Student: Which surface does this minibinder cover? The target is a STAS/SEC14 domain-containing protein from Cytophagales.

Target sequence: MEAPALADVIFANGAAALSTDGSAYLRLTWLSGPRRFEDFRTVLNVLLQACRRQGTGKVLVDQRHMSTLTPAEEHWIANDWLPRSVVQGNYRYAAILPPTDAEALACMKALNWPPVPEAPYFATFSDESSALSWLRRQIPVASHHLA

Starting binder: SERRRKMRRLFYLINMNADDKERPLASDGSKIVYDFLEGDLKEQKKQLKKLKKFVKKNKGKLSKEMRGYYNEVIKLMKEEIKESQ

Computed backbone of the complex, before any changes:
């Protein structure tokens, strides 16, 4: 028997990697450098599928190496993905490790997402241990089923 | 299963080690593998055929190491299909 040194990978592309370590949360790790709009959308849609399948709605979002969102990415998140994220994905809690690049960080702080009913609760942390402790304390939300 | 987990880890490695030229190829390959892992037997056969063509088409753009990773994924896909029949 060998325990893997890394968390179980669910999906990865040129935009990000999505994984889990068998616990009640998912890890989304954004990669550095340029990414295609298609890859950005694909990994975020896979995240919703994984959230729905896992049922916890808890995600650690590692943006530490993430480049600034493009206008197309911002528009898509605000108008398509975020409105679907709770209903389709049961995405409830996001612990954010913010970008280390000052320009990327400033851009992320300036974003003004439209209000979405039952929007995920976001919290920002300077270190992974604090982010994971916060996620563990959140009350799990049962998956929404439309049978 | 351990085979499915290995396929996912191989594509993680492919994406982590891809240079700028290889990164779009790695993303395209990752989608093929994802659709394989989420699909039924009919979809799995389709995606295996697609990945084989993809690797052959892009052979000149892939390093020897990267071609090795892709070939191992193809081997695992074949094994998955065989054990499903």
């Amino acid at each position: 028997m060998e325990a893997p040194a890394l968390a179980d990978v669910i999906f990865a592309n040129g935009a990000a990697a999505l994984s889990t370590d068998g616990s009640a949360y998912l890890r989304l790790t954004w990669l550095s450098g340029p990414r295609r709009f298609e890859d950005f959308r694909t990994v975020l849609n896979v995240l919703l599928q994984a959230c729905r399948r896992q049922g916890t709605g808890k995600v650690l979002v590692d943006q530490r190496h993430m480049s600034t969102l493009t206008p197309a990415e911002e528009h898509w998140i605000a108008n398509d993905w975020l409105p679907r994220s709770v209903v389709q994905g049961n995405y409830r809690y996001a612990a954010i490790l913010p970008p280390t690049d000052a320009e990327a960080l400033a851009c992320m702080k300036a974003l003004n997402w439209p209000p979405v009913p039952e929007a995920p609760y976001f919290a920002t942390f300077s270190d992974e241990s604090s982010a994971l402790s916060w996620l563990r304390r959140q009350i799990p939300v049962a998956s929404h089923h439309l049978a | 299963s351990e085979r499915r987990r290995k396929m996912r880890r191989l594509f993680y490695l492919i994406n982590m080690n891809a240079d700028d030229k290889e990164r779009p190829l790695a993303s395209d390959g990752s989608k093929i593998v994802y659709d394989f892992l989420e699909g039924d037997l009919k979809e799995q056969k389709k995606q295996l055929k697609k990945l084989k063509k993809f690797v052959k088409k892009n052979k000149g753009k892939l390093s020897k190491e990267m071609r090795g990773y892709y070939n191992e994924v193809i081997k695992l896909m074949k094994e998955e299909i065989k054990e499903s029949q």

Tutor: Its first two helices cover the target's strand residues from Asp8 to Asn13, the loop around Leu31 to Arg36, and a helix face running from Asp39 to Arg53. All structures and binding outcomes here are computed, not measured. Each variant is compared with the template, the best design so far.

Student: Is R23Y+P24W predicted to be the better binder?

Tutor: No, predicted far worse. In the binder's second helix, Arg23 hydrogen-bonds to the backbone of target Ser32, and Pro24 rests against target Arg36. The variant has no reliable placement. Bulky rings may crowd this loop, but neither mutation can be blamed alone.

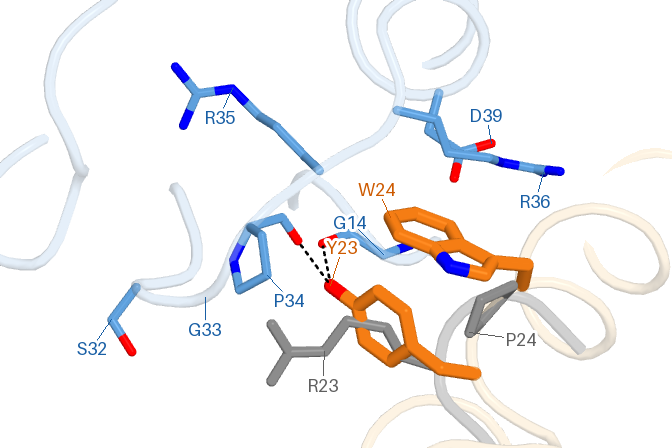
R23Y+P24W near target Ser32 and Arg36, with old side chains gray, new ones orange and target residues blue. The close-ups each come from a single predicted structure, whose polar contacts are dashed; the text counts only contacts that most of the models share.

Student: Does S30A strengthen the binder's hold?

Tutor: No, predicted binding gets weaker. Binder Ser30 touches target Phe11 and hydrogen-bonds to the backbone of target Ala12. With alanine, the pose becomes uncertain, perhaps because a methyl group offers neither that bond nor much packing.

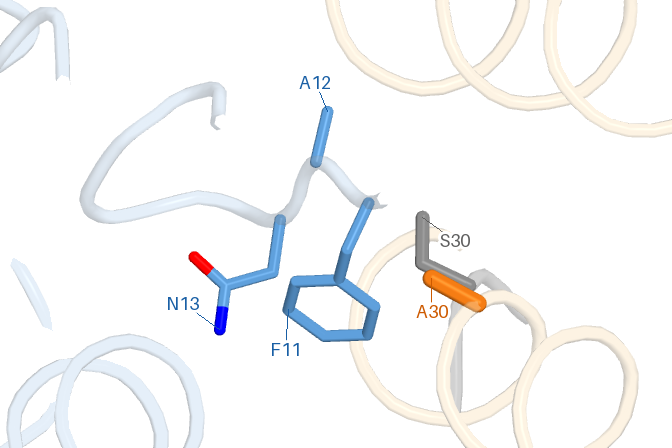
S30A beside target Phe11, Ala12 and Asn13.

Student: How would you characterise Y12V?

Tutor: Impaired binding, as modelled. Tyr12, in the binder's first helix, lies against target Leu6, Val9 and Ala17. The variant cannot be placed with confidence; valine is probably too short to span this nonpolar patch.

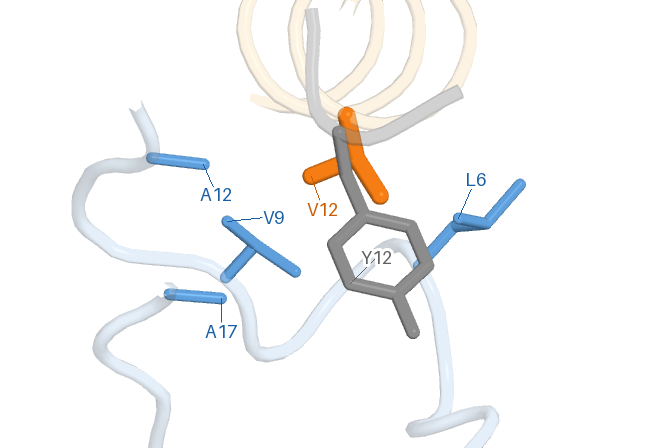
Y12V with target Leu6, Val9 and Ala17.

Student: Is R23K+S27T neutral?

Tutor: No, it is predicted to be very detrimental. Besides Arg23's backbone bond, this puts at stake binder Ser27's hydrogen bonds to target Asp39 and the backbone of target Gly14. No dependable pose emerges. Lysine keeps the charge and threonine the hydroxyl, so exact shape may matter at one or both positions.

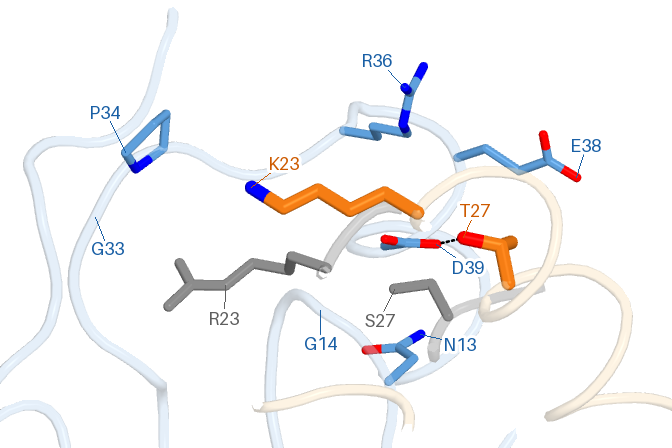
R23K+S27T near target Gly14, Pro34 and Asp39.

Student: Would D20L be a stronger or weaker candidate?

Tutor: Much stronger, the predictions suggest. Asp20, in a binder loop, has no lasting target contact, whereas leucine packs against target Pro34. A nonpolar side chain plausibly suits that ring better than a carboxylate. Binder Asn15 also gains packing with target Ala12. This becomes the template.

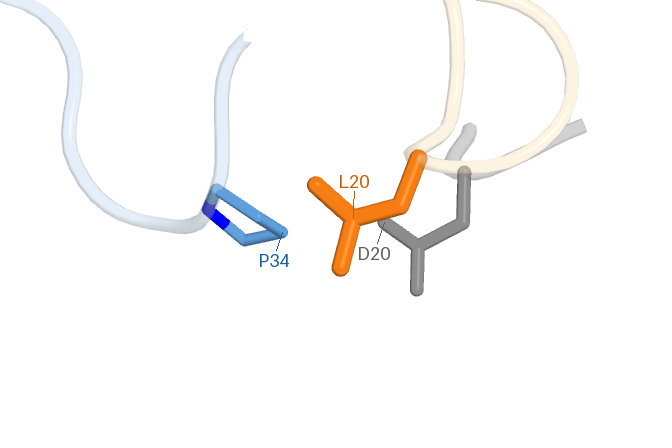
D20L beside target Pro34.

Student: Is S30V+Y69L expected to bind better?

Tutor: No, worse. Binder Val30 touches target Asn13 in place of serine's contacts with target Phe11 and Ala12. Binder Pro24 gains a backbone hydrogen bond to target Arg36, but binder Met16 leaves target Leu31. Position 69, in the binder's fourth helix, stays off the interface. Either mutation could be responsible.

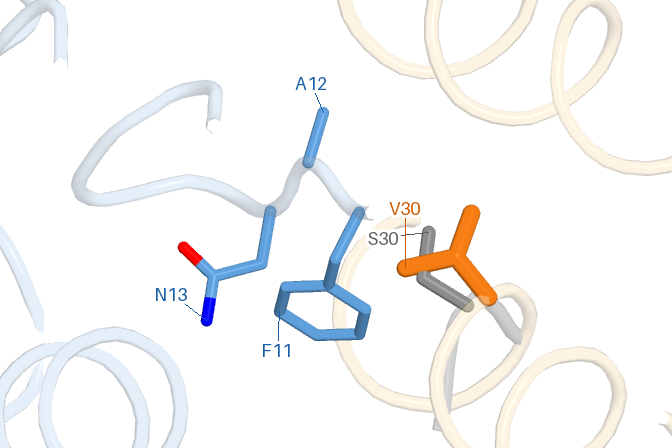
S30V with target Phe11, Ala12 and Asn13.

Student: Does M16V+L20E tighten the grip?

Tutor: No, modelled binding gets far weaker. Binder Val16 loses methionine's contact with target Leu31, and binder Glu20 only grazes target Pro34. Putting a carboxylate back at 20 plausibly undoes leucine's gain, though the effects aren't separated.

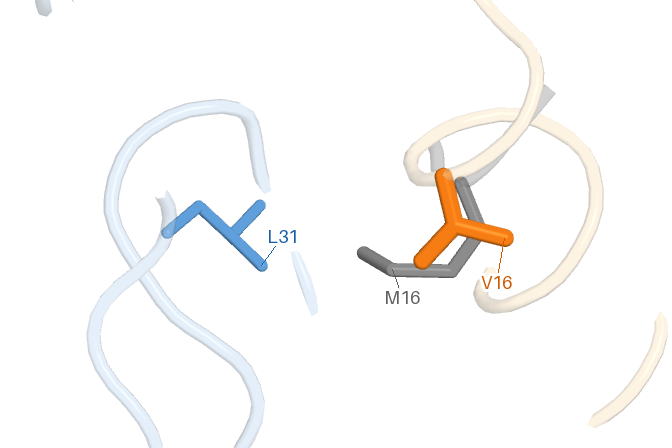
M16V near target Leu31.

Student: What is the outcome of N15I+Y70F?

Tutor: Improved predicted binding. Binder Ile15 gives up asparagine's hydrogen bond to the backbone of target Ala12 but still packs against target Ala12 and Asn13, so nonpolar contact appears sufficient. Binder Pro24 gains the backbone bond to target Arg36. Binder residue 70 makes no steady target contact, yet could act through the fold. Both mutations enter the template.

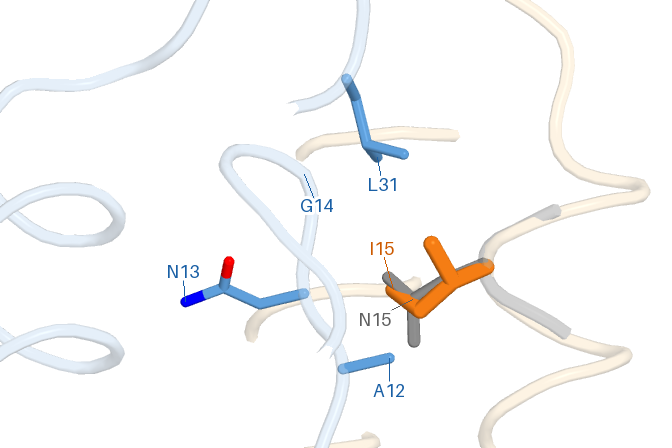
N15I beside target Ala12 and Asn13.

Student: Does S27W+D28E leave binding unchanged?

Tutor: No, the prediction is strongly unfavorable. Binder Ser27 bonds to target Gly14 and Asp39, while binder Asp28 forms a salt bridge with target Arg36. The variant finds no convincing pose. Tryptophan probably overfills serine's space, though glutamate may contribute.

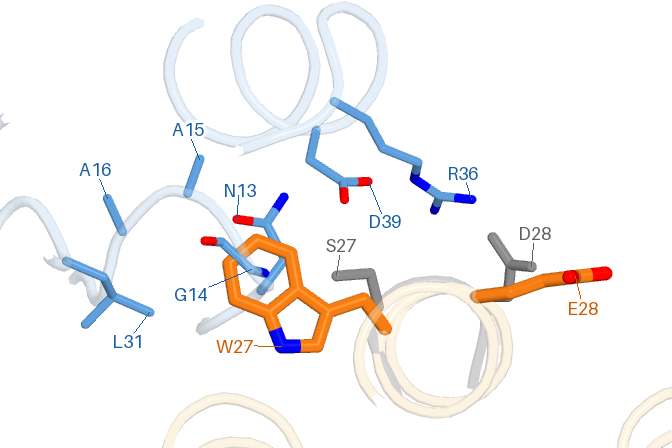
S27W+D28E laid onto the template's pose, near target Gly14, Arg36 and Asp39.

Student: Is R8Q+D28E stronger or weaker?

Tutor: Far weaker, by prediction. Binder Arg8 lies along target Val9 and Ile10; the shorter glutamine keeps only Val9. Binder Glu28 retains the salt bridge, but binder Leu20 leaves target Pro34, and the Pro24 backbone bond disappears. The longer acid may displace the binder from this loop, or arginine's reach may be missed.

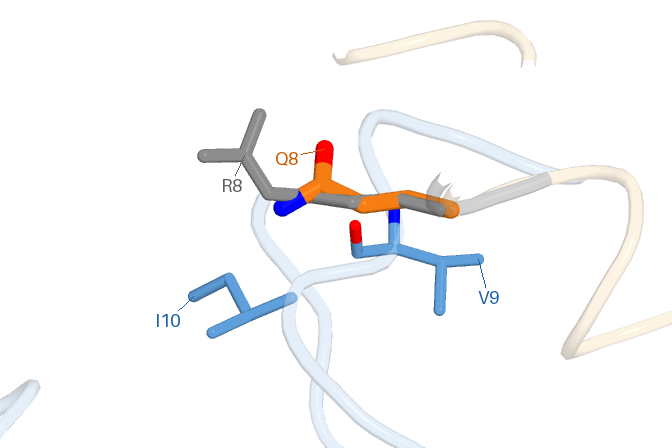
R8Q with target Val9 and Ile10.

Student: Do the predictions prefer M16L+Y34M?

Tutor: No, it is predicted far worse. Binder Leu16 misses target Leu31. Binder Met34 still touches target Phe11 and Val46 but lacks tyrosine's hydrogen bond to target Gln49. Binder Lys31 also leaves target Thr42, and binder Glu38 loses its salt bridge with target Arg53. Tyrosine may steady this end of the helix, although it isn't changed alone.

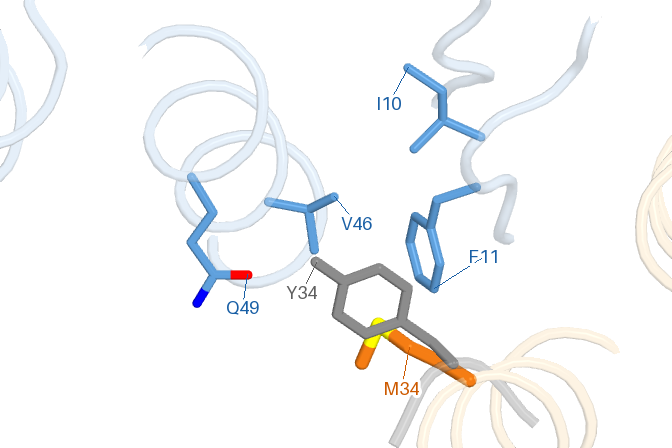
Y34M with target Phe11, Val46 and Gln49.

Student: Does S30V+K75S strengthen binding?

Tutor: Yes, predicted binding strengthens, and both mutations join the template. Binder Ser30 by now only brushes target Phe11 and Ala12, while valine packs against that phenylalanine, a reasonable nonpolar match. Binder Tyr12 loses target Ala17, and binder position 75 stays off the interface. Valine fared worse earlier with a different partner mutation and template, so it cannot take sole credit.

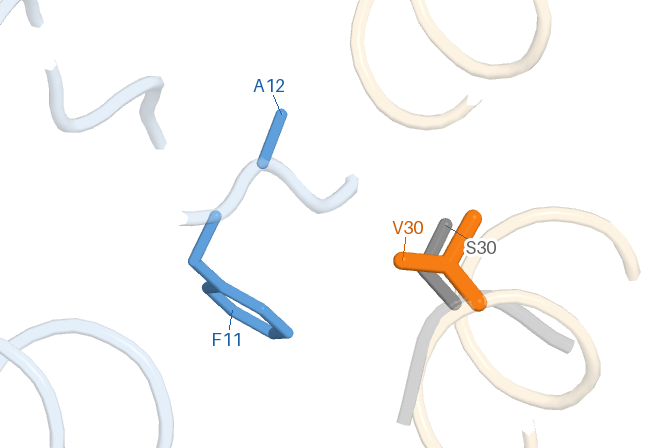
S30V beside target Phe11 and Ala12.

Student: How does Y12F+Y34N fare?

Tutor: Severely impaired binding is predicted. In the template, binder Tyr12 packs against target Pro4 and Val9, and binder Tyr34 against target Phe11 and Val46. The variant's placement is unreliable. Phenylalanine preserves a ring, whereas asparagine is short and polar, making Y34N the likelier, though unproven, cause.

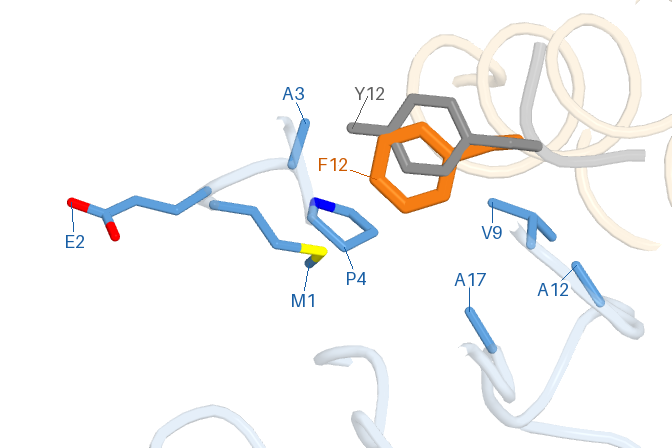
Y12F near target Pro4, Val9 and Ala17.

Student: Is P24Y a neutral change?

Tutor: Yes, neutral as computed, so the template stays. Binder Tyr24 keeps proline's packing and backbone bond with target Arg36 and adds contact with target Arg35. Binder Arg23 gains a hydrogen bond to the backbone of target Pro34. These additions bring no clear benefit, but a ring evidently fits, which shifts suspicion in R23Y+P24W toward position 23.

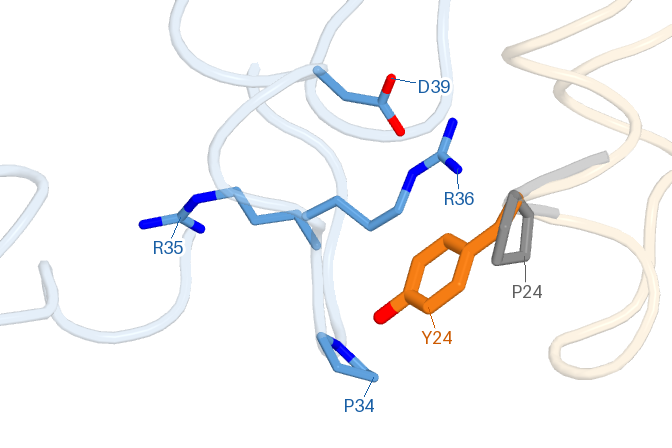
P24Y with target Pro34, Arg35 and Arg36.

Student: Would R9E make a stronger or weaker candidate?

Tutor: Neither; it is predicted to be equivalent and isn't kept. Arg9, in the binder's first helix, has no steady target contact. Glutamate touches target Leu6 and Ala7, whose nonpolar side chains presumably offer its charge little.

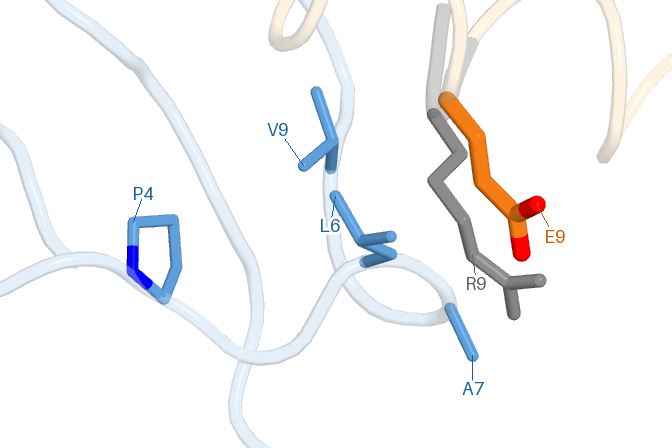
R9E near target Leu6 and Ala7.

Student: Is Y12H predicted to bind better?

Tutor: No, predicted comparable, and the template keeps tyrosine. Binder His12 retains contact with target Val9 but loses target Pro4. Given valine's earlier result, a flat ring may matter more here than tyrosine's full length.

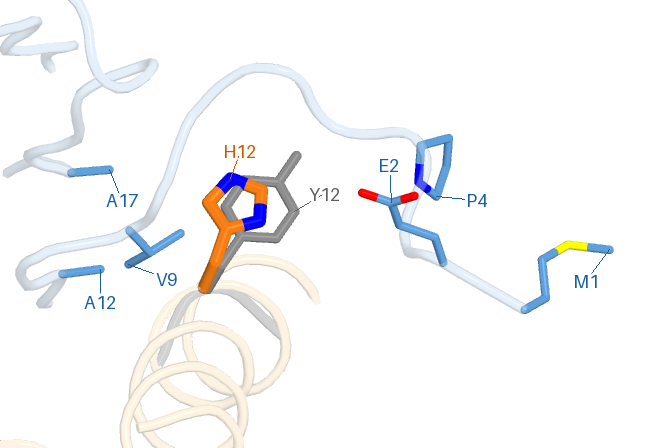
Y12H with target Pro4 and Val9.

Student: Does M16R improve the hold?

Tutor: No, expected binding stays roughly where it was, and the mutation isn't adopted. Binder Arg16 loses methionine's contact with target Leu31, while binder Val30 picks up target Asn13. The Leu31 contact therefore looks dispensable, suggesting that the mutations accompanying M16V and M16L did more of the damage.

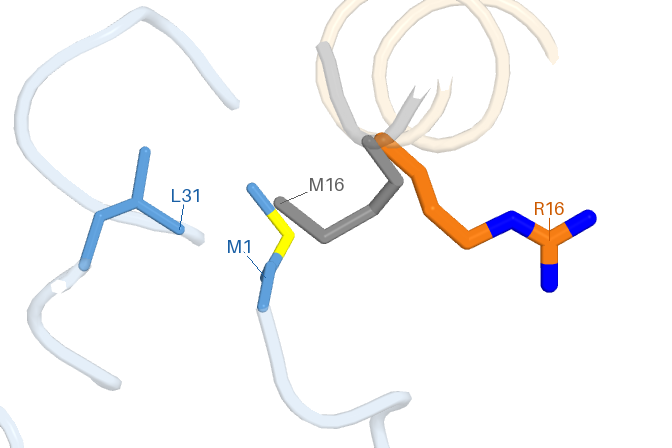
M16R near target Met1 and Leu31.

Student: Which design is best overall?

Tutor: The one carrying N15I+D20L+S30V+Y70F+K75S. It is predicted to bind far better than the start, with a confidently modelled interface.

Final binder: SERRRKMRRLFYLIIMNADLKERPLASDGVKIVYDFLEGDLKEQKKQLKKLKKFVKKNKGKLSKEMRGYFNEVISLMKEEIKESQ

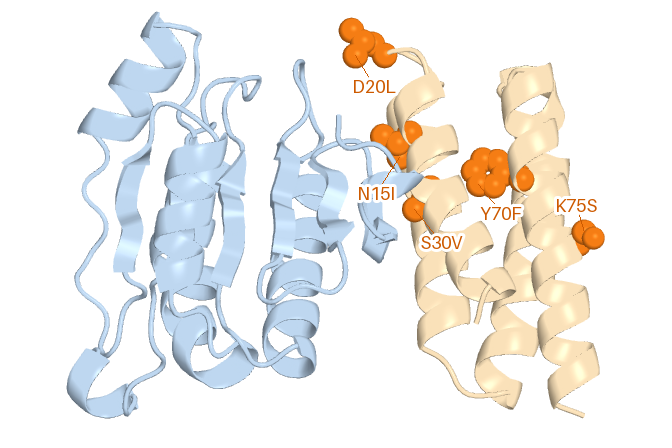
The whole final complex, with the target pale blue, the binder pale orange and side chains that differ from the start as orange spheres.

Student: What does this target want from a binder?

Tutor: The predictions favor nonpolar packing alongside well-fitted polar contacts. The clearest gain is leucine at binder position 20, against target Pro34. Binder Ile15 by target Ala12 and Asn13, and binder Val30 on target Phe11, also fit, though each arrives with another mutation. Binder position 12 appears to need a ring over target Val9, and binder Tyr34 combines packing on target Phe11 and Val46 with a bond to target Gln49.

On evidence from paired mutations, the predictions also favor keeping binder Arg8 along the target's strand, Arg23 against its loop, small Ser27 by its Gly14 and Asp39, and Asp28 opposite its Arg36. Salt bridges from binder Arg5 to target Asp8 and binder Glu38 to target Arg53 persist, but neither is varied. Binder positions 9, 16 and 24 tolerate some change without predicted gain. Avoid an acid at binder position 20, valine at 12 and alanine at 30, and be wary of bulk at 27, a longer acid at 28 or losing the ring at 34.